# A minibinder against a Giardia cyclin, mutation by mutation

Our starting design is a 63-residue minibinder that lays two helices against a largely helical patch on a cyclin from Giardia intestinalis.

The target: MAVDKNTLVAVHYILSDLLRIPINKKLFVRRIGQVAAAATCHENELILAIILLLRALQSNAHITEKNIYYQYFVAITLANSYLYDAQLSLSQWAQSCWVTVEPSKIFGAQLLFLSDVDWDLCVSEADYMEIALCIDLLCEVYA

The starting binder: MKKIEDMTAEELLAMIEEIEDALSKLKAILEANGGPGAAERTPIYQMIQRLLAEYRRGYAERN

A model of the two together, with the target as the first chain:
């Protein structure tokens, strides 16, 4: 099921507020929307990716206005690997990306991200529900 | 999203009730894991509190 535009706007709001980064809304929705459509992402991948990104930031990961799109993309790829047995290949992820990127560069970014989260992709039901509730609310606000 | 300035008092009140309900649910989860006061220390709870404050101000201006 394709991710709804309102869900992407809600994710943008959450990331902008919690990271304290001025993220361009139109650009975020376009780029992450492209990835989500091409990879057939679900809301739970987007939610897990938020949690992983916040965890990486707590470990002093360098996340900026310029690299936030790519960092969130990398987080989505890792969330997909955690959630599903039949995960997408690095080549498939490269094809979904809004920039031309070699699969080997995505792999390198994944390794750096994993180092930032101490190789722990486990997310508690409580942490997941915190974000899920916020997305549900923000989607209602934008309905 | 409809801007707060363009919303009627009835629309604002309905949104306030939705946000209050979401905060109550979120607080229950956070306190279950972190004890009393945990929600108020949590950045995402604080984010929703800021959203609620904006809607409450809008409602107050109409009344």
């Amino acid at each position: 099921m394709a991710v709804d535009k309102n869900t992407l706007v809600a994710v943008h709001y959450i990331l902008s507020d919690l990271l304290r980064i001025p993220i361009n809304k139109k650009l975020f929705v376009r780029r992450i929307g492209q990835v989500a459509a091409a990879a057939t992402c679900h809301e739970n991948e987007l939610i897990l990716a938020i949690i992983l990104l916040l965890r990486a930031l707590q470990s002093n990961a360098h996340i900026t206005e310029k690299n936030i799109y790519y960092q969130y993309f990398v987080a989505i790829t890792l969330a997909n690997s955690y959630l599903y047995d039949a995960q997408l290949s690095l080549s498939q992820w490269a094809q979904s990306c809004w920039v031309t990127v070699e699969p080997s560069k995505i792999f390198g970014a994944q390794l750096l991200f994993l180092s930032d989260v101490d190789w722990d992709l486990c997310v508690s039901e409580a942490d997941y529900m915190e974000i899920a509730l916020c997305i549900d609310l923000l989607c209602e606000v934008y309905a | 999203m409809k801007k707060i300035e363009d919303m009627t008092a009835e629309e604002l009140l309905a949104m306030i009730e939705e946000i209050e309900d979401a905060l109550s649910k979120l607080k229950a989860i956070l306190e279950a894991n972190g004890g009393p006061g945990a929600a108020e220390r949590t950045p995402i709870y604080q984010m929703i509190q800021r959203l609620l404050a904006e809607y409450r101000r809008g409602y107050a201006e109409r009344n």

The binder's first helix runs along the target from Ala126 to Val141. Its second helix rests on target Ile131, Cys134 and Leu137 and reaches across to Tyr13, Ile14 and Asp17. Most contacts are nonpolar, though binder Arg50 forms a salt bridge with target Asp17.

Nothing here was made or tested: structures and binding effects alike are predictions. Each trial mutates the running best, initially the starting design, and is compared with it.

## Trial 1: Position 29

We begin with p.Ile29Val, which is predicted to weaken binding. Binder Ile29, in the first helix, rests against target Ala126. Valine is a carbon shorter and may not reach as well, but the variant cannot be placed reliably enough to tell.

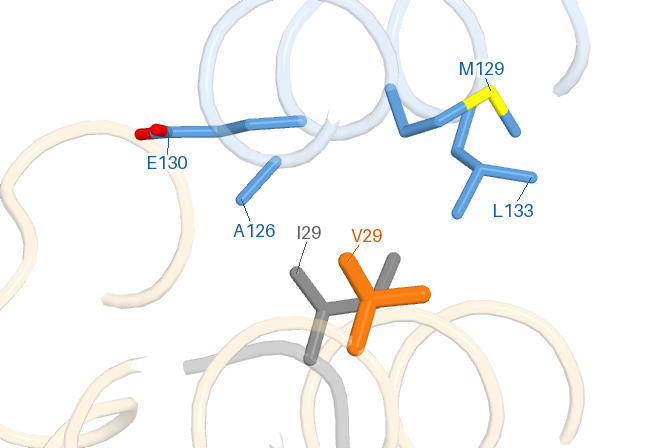
Here is p.Ile29Val near target Ala126, Met129, Glu130 and Leu133, with the old side chain gray, the new one orange and the target's residues blue. The close-ups each come from a single predicted structure, whose polar contacts are dashed; some don't hold up in repeat predictions, and the text doesn't count them.

## Trial 2: Positions 25 and 44

Together, p.Lys25Ser and p.Ile44Lys bring a large predicted loss. Binder Lys25 lies against target Leu133, and Ile44, in the second helix, against target Ile131 and Cys134. The variant's position is uncertain. Burying a charge at 44 could be costly, as could shortening 25; we cannot separate the two.

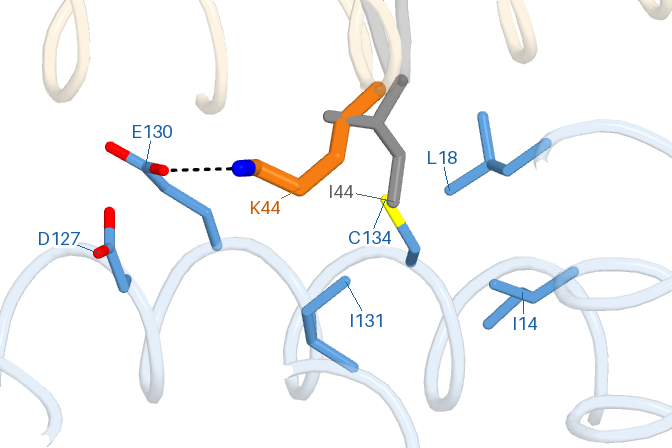
The p.Ile44Lys mutation is shown near target Glu130, Ile131 and Cys134.

## Trial 3: Position 29

With p.Ile29Leu, predicted binding is essentially unchanged. Leucine trades target Ala126 for Met129 and Glu130, while binder Tyr55 picks up target Val141. A nonpolar side chain of isoleucine's size apparently serves here even with different branching. We keep the starting design.

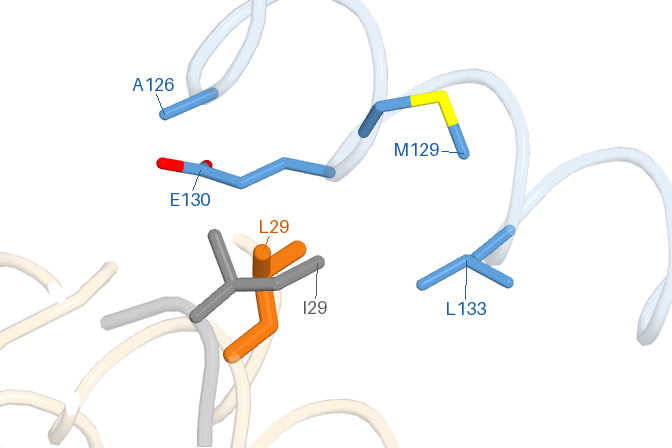
We see p.Ile29Leu beside target Ala126, Met129 and Glu130.

## Trial 4: Positions 25 and 51

For p.Lys25Tyr with p.Leu51Lys, the predicted effect is negative. Binder Lys25 touches target Leu133, and Leu51 only grazes target Tyr13, Leu137, Leu138 and Val141. Those greasy neighbours would poorly accommodate a charged lysine, but with paired mutations and no dependable model, that remains a guess.

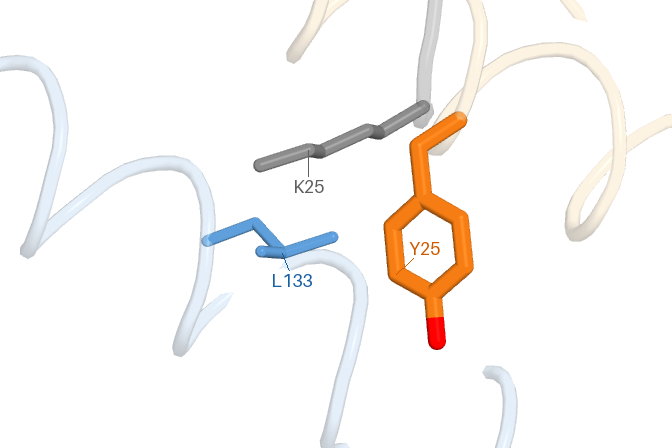
This is p.Lys25Tyr next to target Leu133.

## Trial 5: Positions 18 and 33

The pair p.Glu18Arg and p.Asn33Tyr is predicted to weaken binding. Binder Glu18 sits near the like-charged target Glu140, and Asn33 brushes target Ala126. Arginine might be expected to turn repulsion into attraction, yet no convincing arrangement emerges, and either mutation could be responsible.

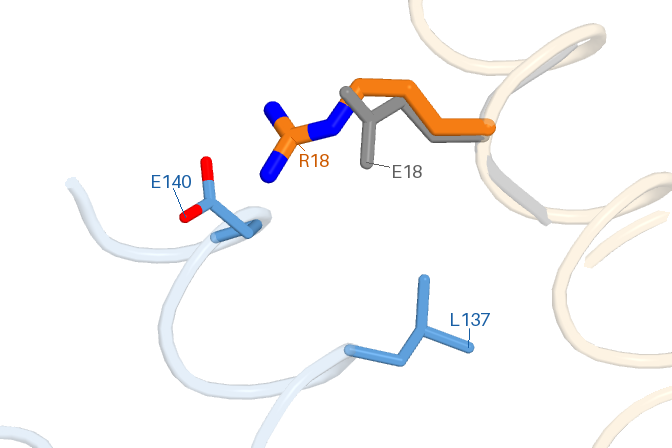
Laid onto the earlier design's pose, p.Glu18Arg appears near target Leu137 and Glu140.

## Trial 6: Positions 26 and 44

Combining p.Leu26Ala with p.Ile44Leu produces a large predicted loss. Binder Leu26 leans on target Glu130, and Ile44 on target Ile131 and Cys134. Alanine may leave a hollow, or leucine may fit badly; the modelled complex is too uncertain to say.

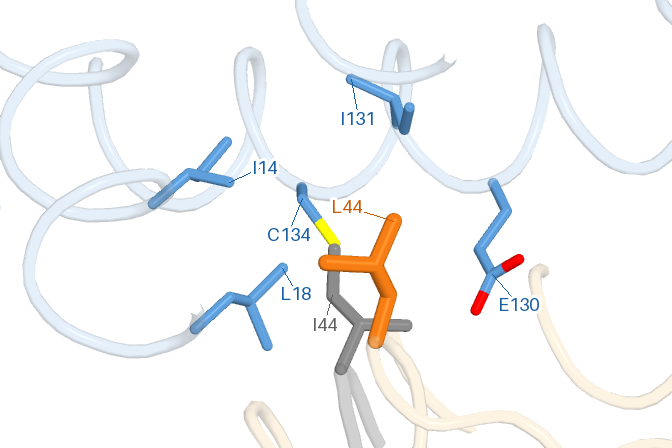
Target Glu130, Ile131 and Cys134 surround p.Ile44Leu.

## Trial 7: Position 47

On its own, p.Met47Arg is predicted to weaken binding sharply. Binder Met47, in the second helix, nestles against target Tyr13, Ile14 and Asp17. Although arginine could in principle pair with that aspartate, the variant finds no clear seat. The site probably prefers a flexible, uncharged side chain.

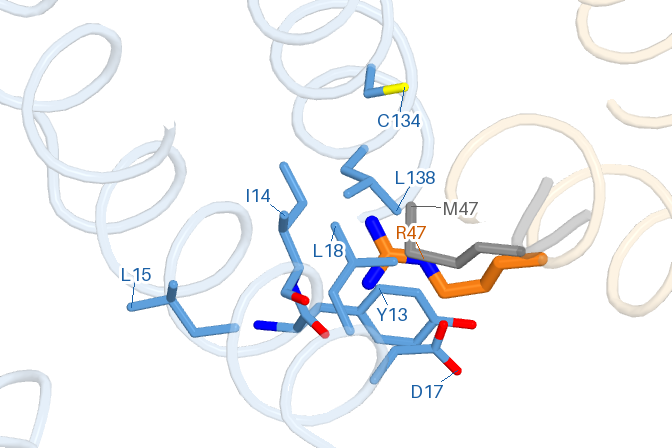
The p.Met47Arg variant is overlaid on the earlier design's pose, near target Tyr13, Ile14 and Asp17.

## Trial 8: Position 59

Next, p.Tyr59Phe has a neutral predicted effect. Neither ring, late in the second helix, keeps hold of the target, so removing the hydroxyl plausibly costs nothing. Binder Met47 adds a contact with target Cys134, but the starting design stays.

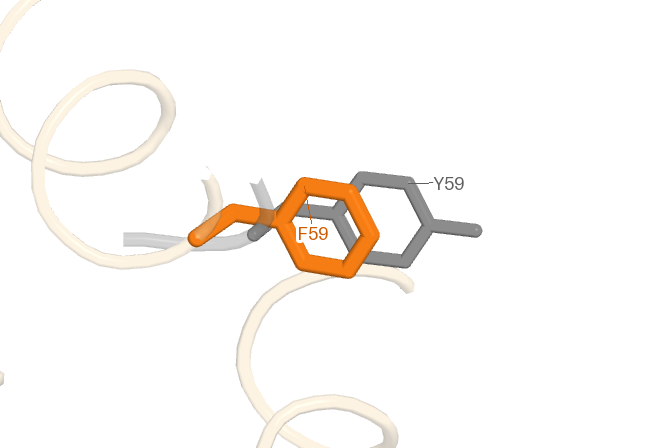
The p.Tyr59Phe mutation is shown with no target residue close enough to draw.

## Trial 9: Position 44

The predicted effect of p.Ile44Glu is strongly negative. Glutamate replaces the binder isoleucine that meets target Ile131 and Cys134, and the complex becomes poorly defined. A likely reason is that we have put a negative charge on nonpolar surface, close to target Glu130.

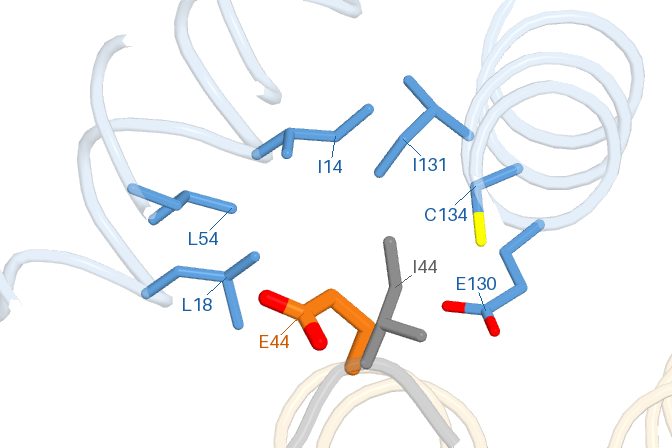
Superimposed on the earlier design's pose, p.Ile44Glu lies near target Glu130, Ile131 and Cys134.

## Trial 10: Position 25

Reversing a charge with p.Lys25Glu leaves predicted binding about the same. Both side chains lie against target Leu133, which suggests that the carbon stem makes the contact and the charge at its tip matters little. We retain lysine.

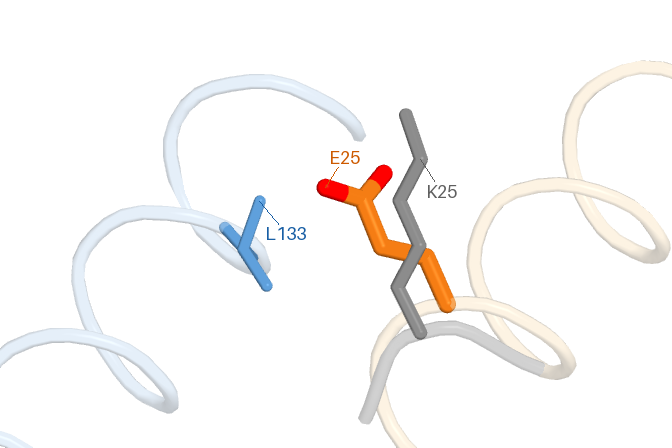
Here p.Lys25Glu sits alongside target Leu133.

## Trial 11: Position 22

A predicted loss follows p.Ala22Gln. Binder Ala22, midway along the first helix, sets its methyl group against target Leu137. Glutamine is longer and polar and may crowd this close approach, though its contacts cannot be established.

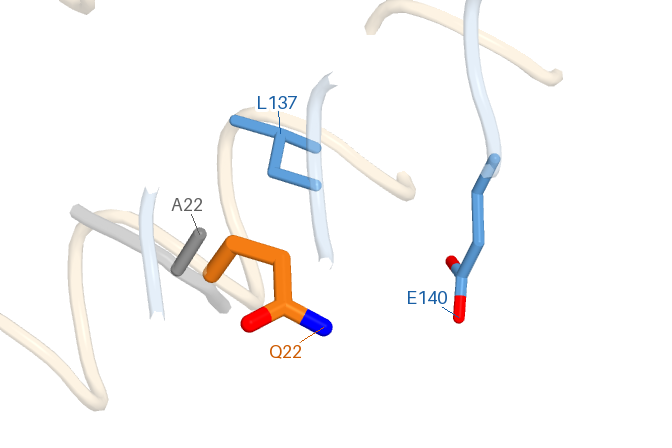
We see p.Ala22Gln facing target Leu137 and Glu140.

## Trial 12: Position 1

At the binder's amino terminus, p.Met1Gly is predicted to strengthen binding greatly. Methionine rests on target Val141 and Tyr142; glycine instead makes a backbone-to-backbone hydrogen bond with Tyr142. Elsewhere, binder Tyr55 gains target Val141, and binder Glu18 no longer sits close to target Glu140. Shedding the side chain may let the backbone settle against the target's tail. This becomes the running best.

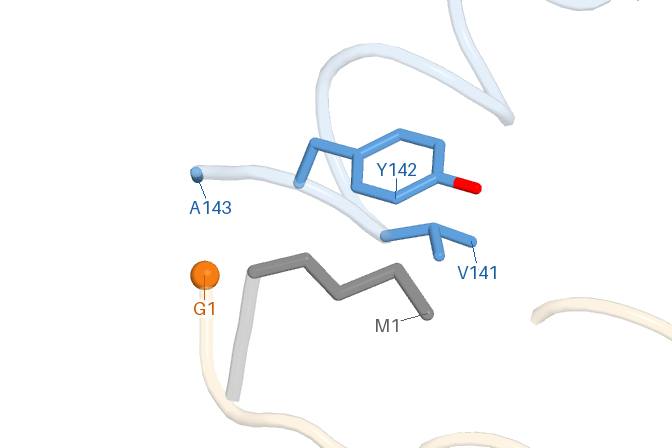
The p.Met1Gly mutation is drawn with target Val141, Tyr142 and Ala143.

## Trial 13: Positions 27 and 42

Adding p.Lys27Arg and p.Thr42Ser gives a predicted gain. Binder position 27 makes no lasting target contact before or after. In the loop between the helices, however, Ser42 forms a hydrogen bond to target Glu130 that threonine does not. Binder Asn33 also settles against target Ala126, and binder Ile44 against Glu130. The hydrogen bond is an appealing explanation, but neither mutation is tried alone. We carry both forward.

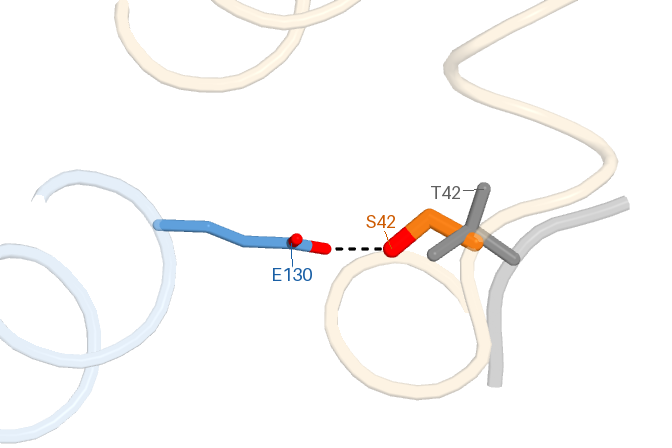
This view shows p.Thr42Ser and target Glu130.

## Trial 14: Positions 33 and 51

Taken together, p.Asn33Phe and p.Leu51Met are predicted to weaken binding. Phenylalanine keeps asparagine's contact with target Ala126, and methionine presses on target Leu137, Leu138 and Val141, where leucine's touch is light. Binder Glu18 now meets target Glu140, while binder Ile19 loses target Leu137. Extra bulk may displace existing packing, though we cannot single out either mutation.

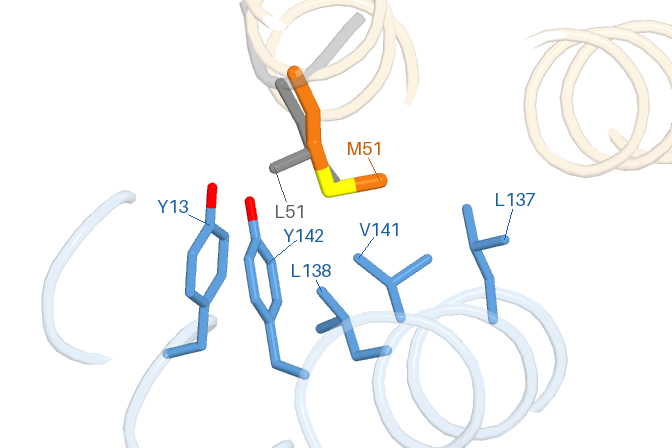
Here p.Leu51Met lies among target Leu137, Leu138 and Val141.

## Trial 15: Position 1

The reversal p.Gly1Met has a negative predicted effect. In the running best, binder Gly1 now only skims target Tyr142, whereas methionine rests against it, so contacts alone do not explain the result. It does agree with trial 12, and glycine stays.

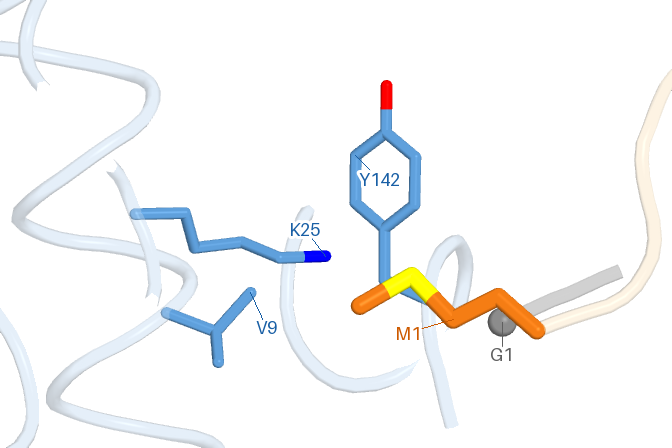
The p.Gly1Met mutation appears beside target Tyr142.

## Trial 16: Positions 18 and 33

Pairing p.Glu18Asp with p.Asn33Phe yields a predicted loss. Binder Glu18 just reaches target Leu137, while aspartate lies against target Glu140, bringing like charges together. Phenylalanine again keeps target Ala126. Repulsion may contribute, but every variant with a ring at 33 has fared worse too, always alongside another mutation.

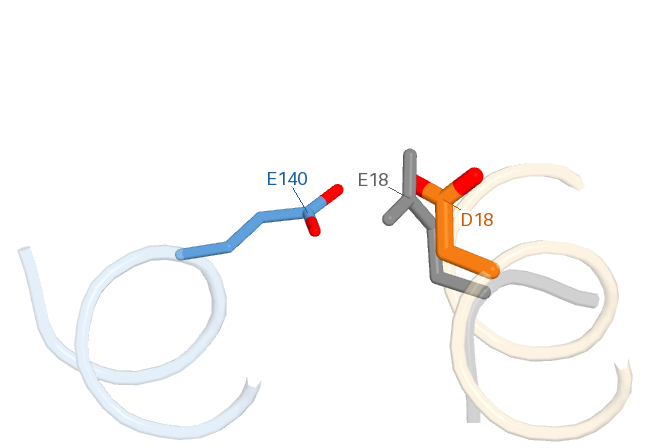
We see p.Glu18Asp next to target Glu140.

## Trial 17: Position 48

Predicted binding holds level with p.Ile48Val. Binder Ile48, in the second helix, touches target Cys134 and Leu137; valine keeps only Leu137. Binder Leu26 meanwhile gains target Leu133, perhaps compensating. The running best retains isoleucine.

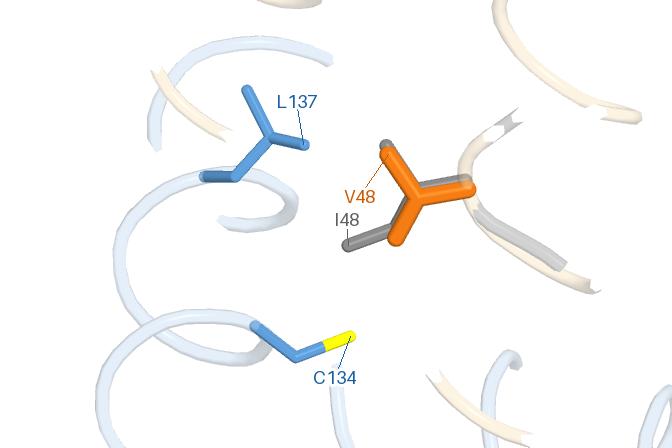
Target Cys134 and Leu137 are shown with p.Ile48Val.

## Trial 18: Position 44

Now p.Ile44Ala is predicted to strengthen binding. Binder Ile44 contacts target Leu18, Glu130, Ile131 and Cys134, and alanine keeps only Glu130. Yet the first helix gains: binder Leu26 reaches target Leu133 and Cys134, and binder Ile29 reaches Leu133. A small residue may let the binder seat more closely, which would also fit the losses in variants with lysine, leucine or glutamate here. Alanine joins the running best.

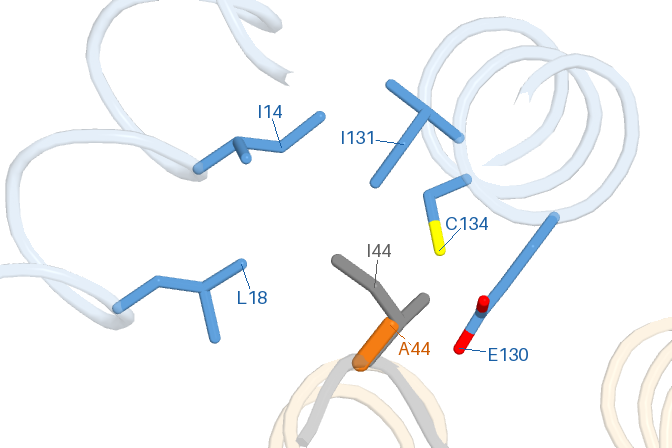
Here is p.Ile44Ala near target Leu18, Glu130, Ile131 and Cys134.

## Trial 19: Positions 47 and 51

With p.Met47Tyr and p.Leu51Tyr, the predicted effect is strongly negative. Binder Met47 fits among target Tyr13, Ile14, Asp17, Leu18 and Cys134, while Leu51 lightly meets target Tyr13, Leu137, Leu138 and Val141. Rigid rings a helical turn apart may overfill this space, but the variant has no trustworthy placement, and either could be the cause.

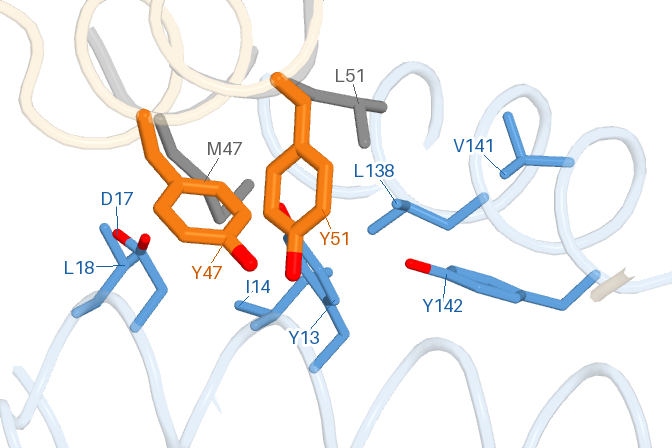
Laid onto the earlier design's pose, p.Met47Tyr and p.Leu51Tyr appear near target Tyr13, Ile14, Leu138 and Val141.

## What this target wants

The best design overall comes from trial 18 and carries p.Met1Gly, p.Lys27Arg, p.Thr42Ser and p.Ile44Ala. Its interface is modelled with confidence, and its predicted gain over the start is large.

The final binder: GKKIEDMTAEELLAMIEEIEDALSKLRAILEANGGPGAAERSPAYQMIQRLLAEYRRGYAERN

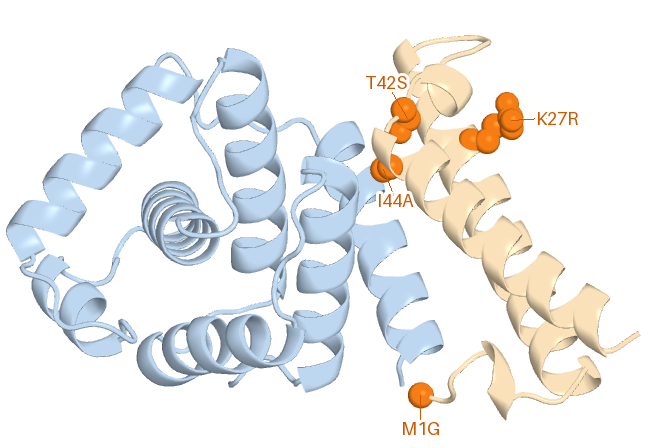
The whole final complex shows the target in pale blue, the binder in pale orange and the side chains that differ from the start as orange spheres.

The predictions favor a close, mostly nonpolar fit along the target's Ala126 to Val141 stretch. Binder Met15, Ile19, Leu26, Leu30, Ile48 and Tyr55 line it, with small Ala22 facing target Leu137. Position 29 accepts isoleucine or leucine, 48 isoleucine or valine, and 25 lysine or glutamate. Flexible binder Met47 bridges to the target's Tyr13 to Leu18 patch.

They also favor making room: glycine at binder position 1, whose backbone hydrogen-bonds to target Tyr142 and Ala143 in the final model, and alanine at 44. At the polar edges, binder Ser42, introduced together with Arg27, bonds to target Glu130, and binder Arg50 pairs with target Asp17.

Finally, the predictions argue against glutamate at binder position 44, arginine at 47, glutamine at 22 and valine at 29. On weaker evidence from paired mutations, they discourage aromatic rings at 33, 47 and 51 and replacing Leu51 with lysine or methionine.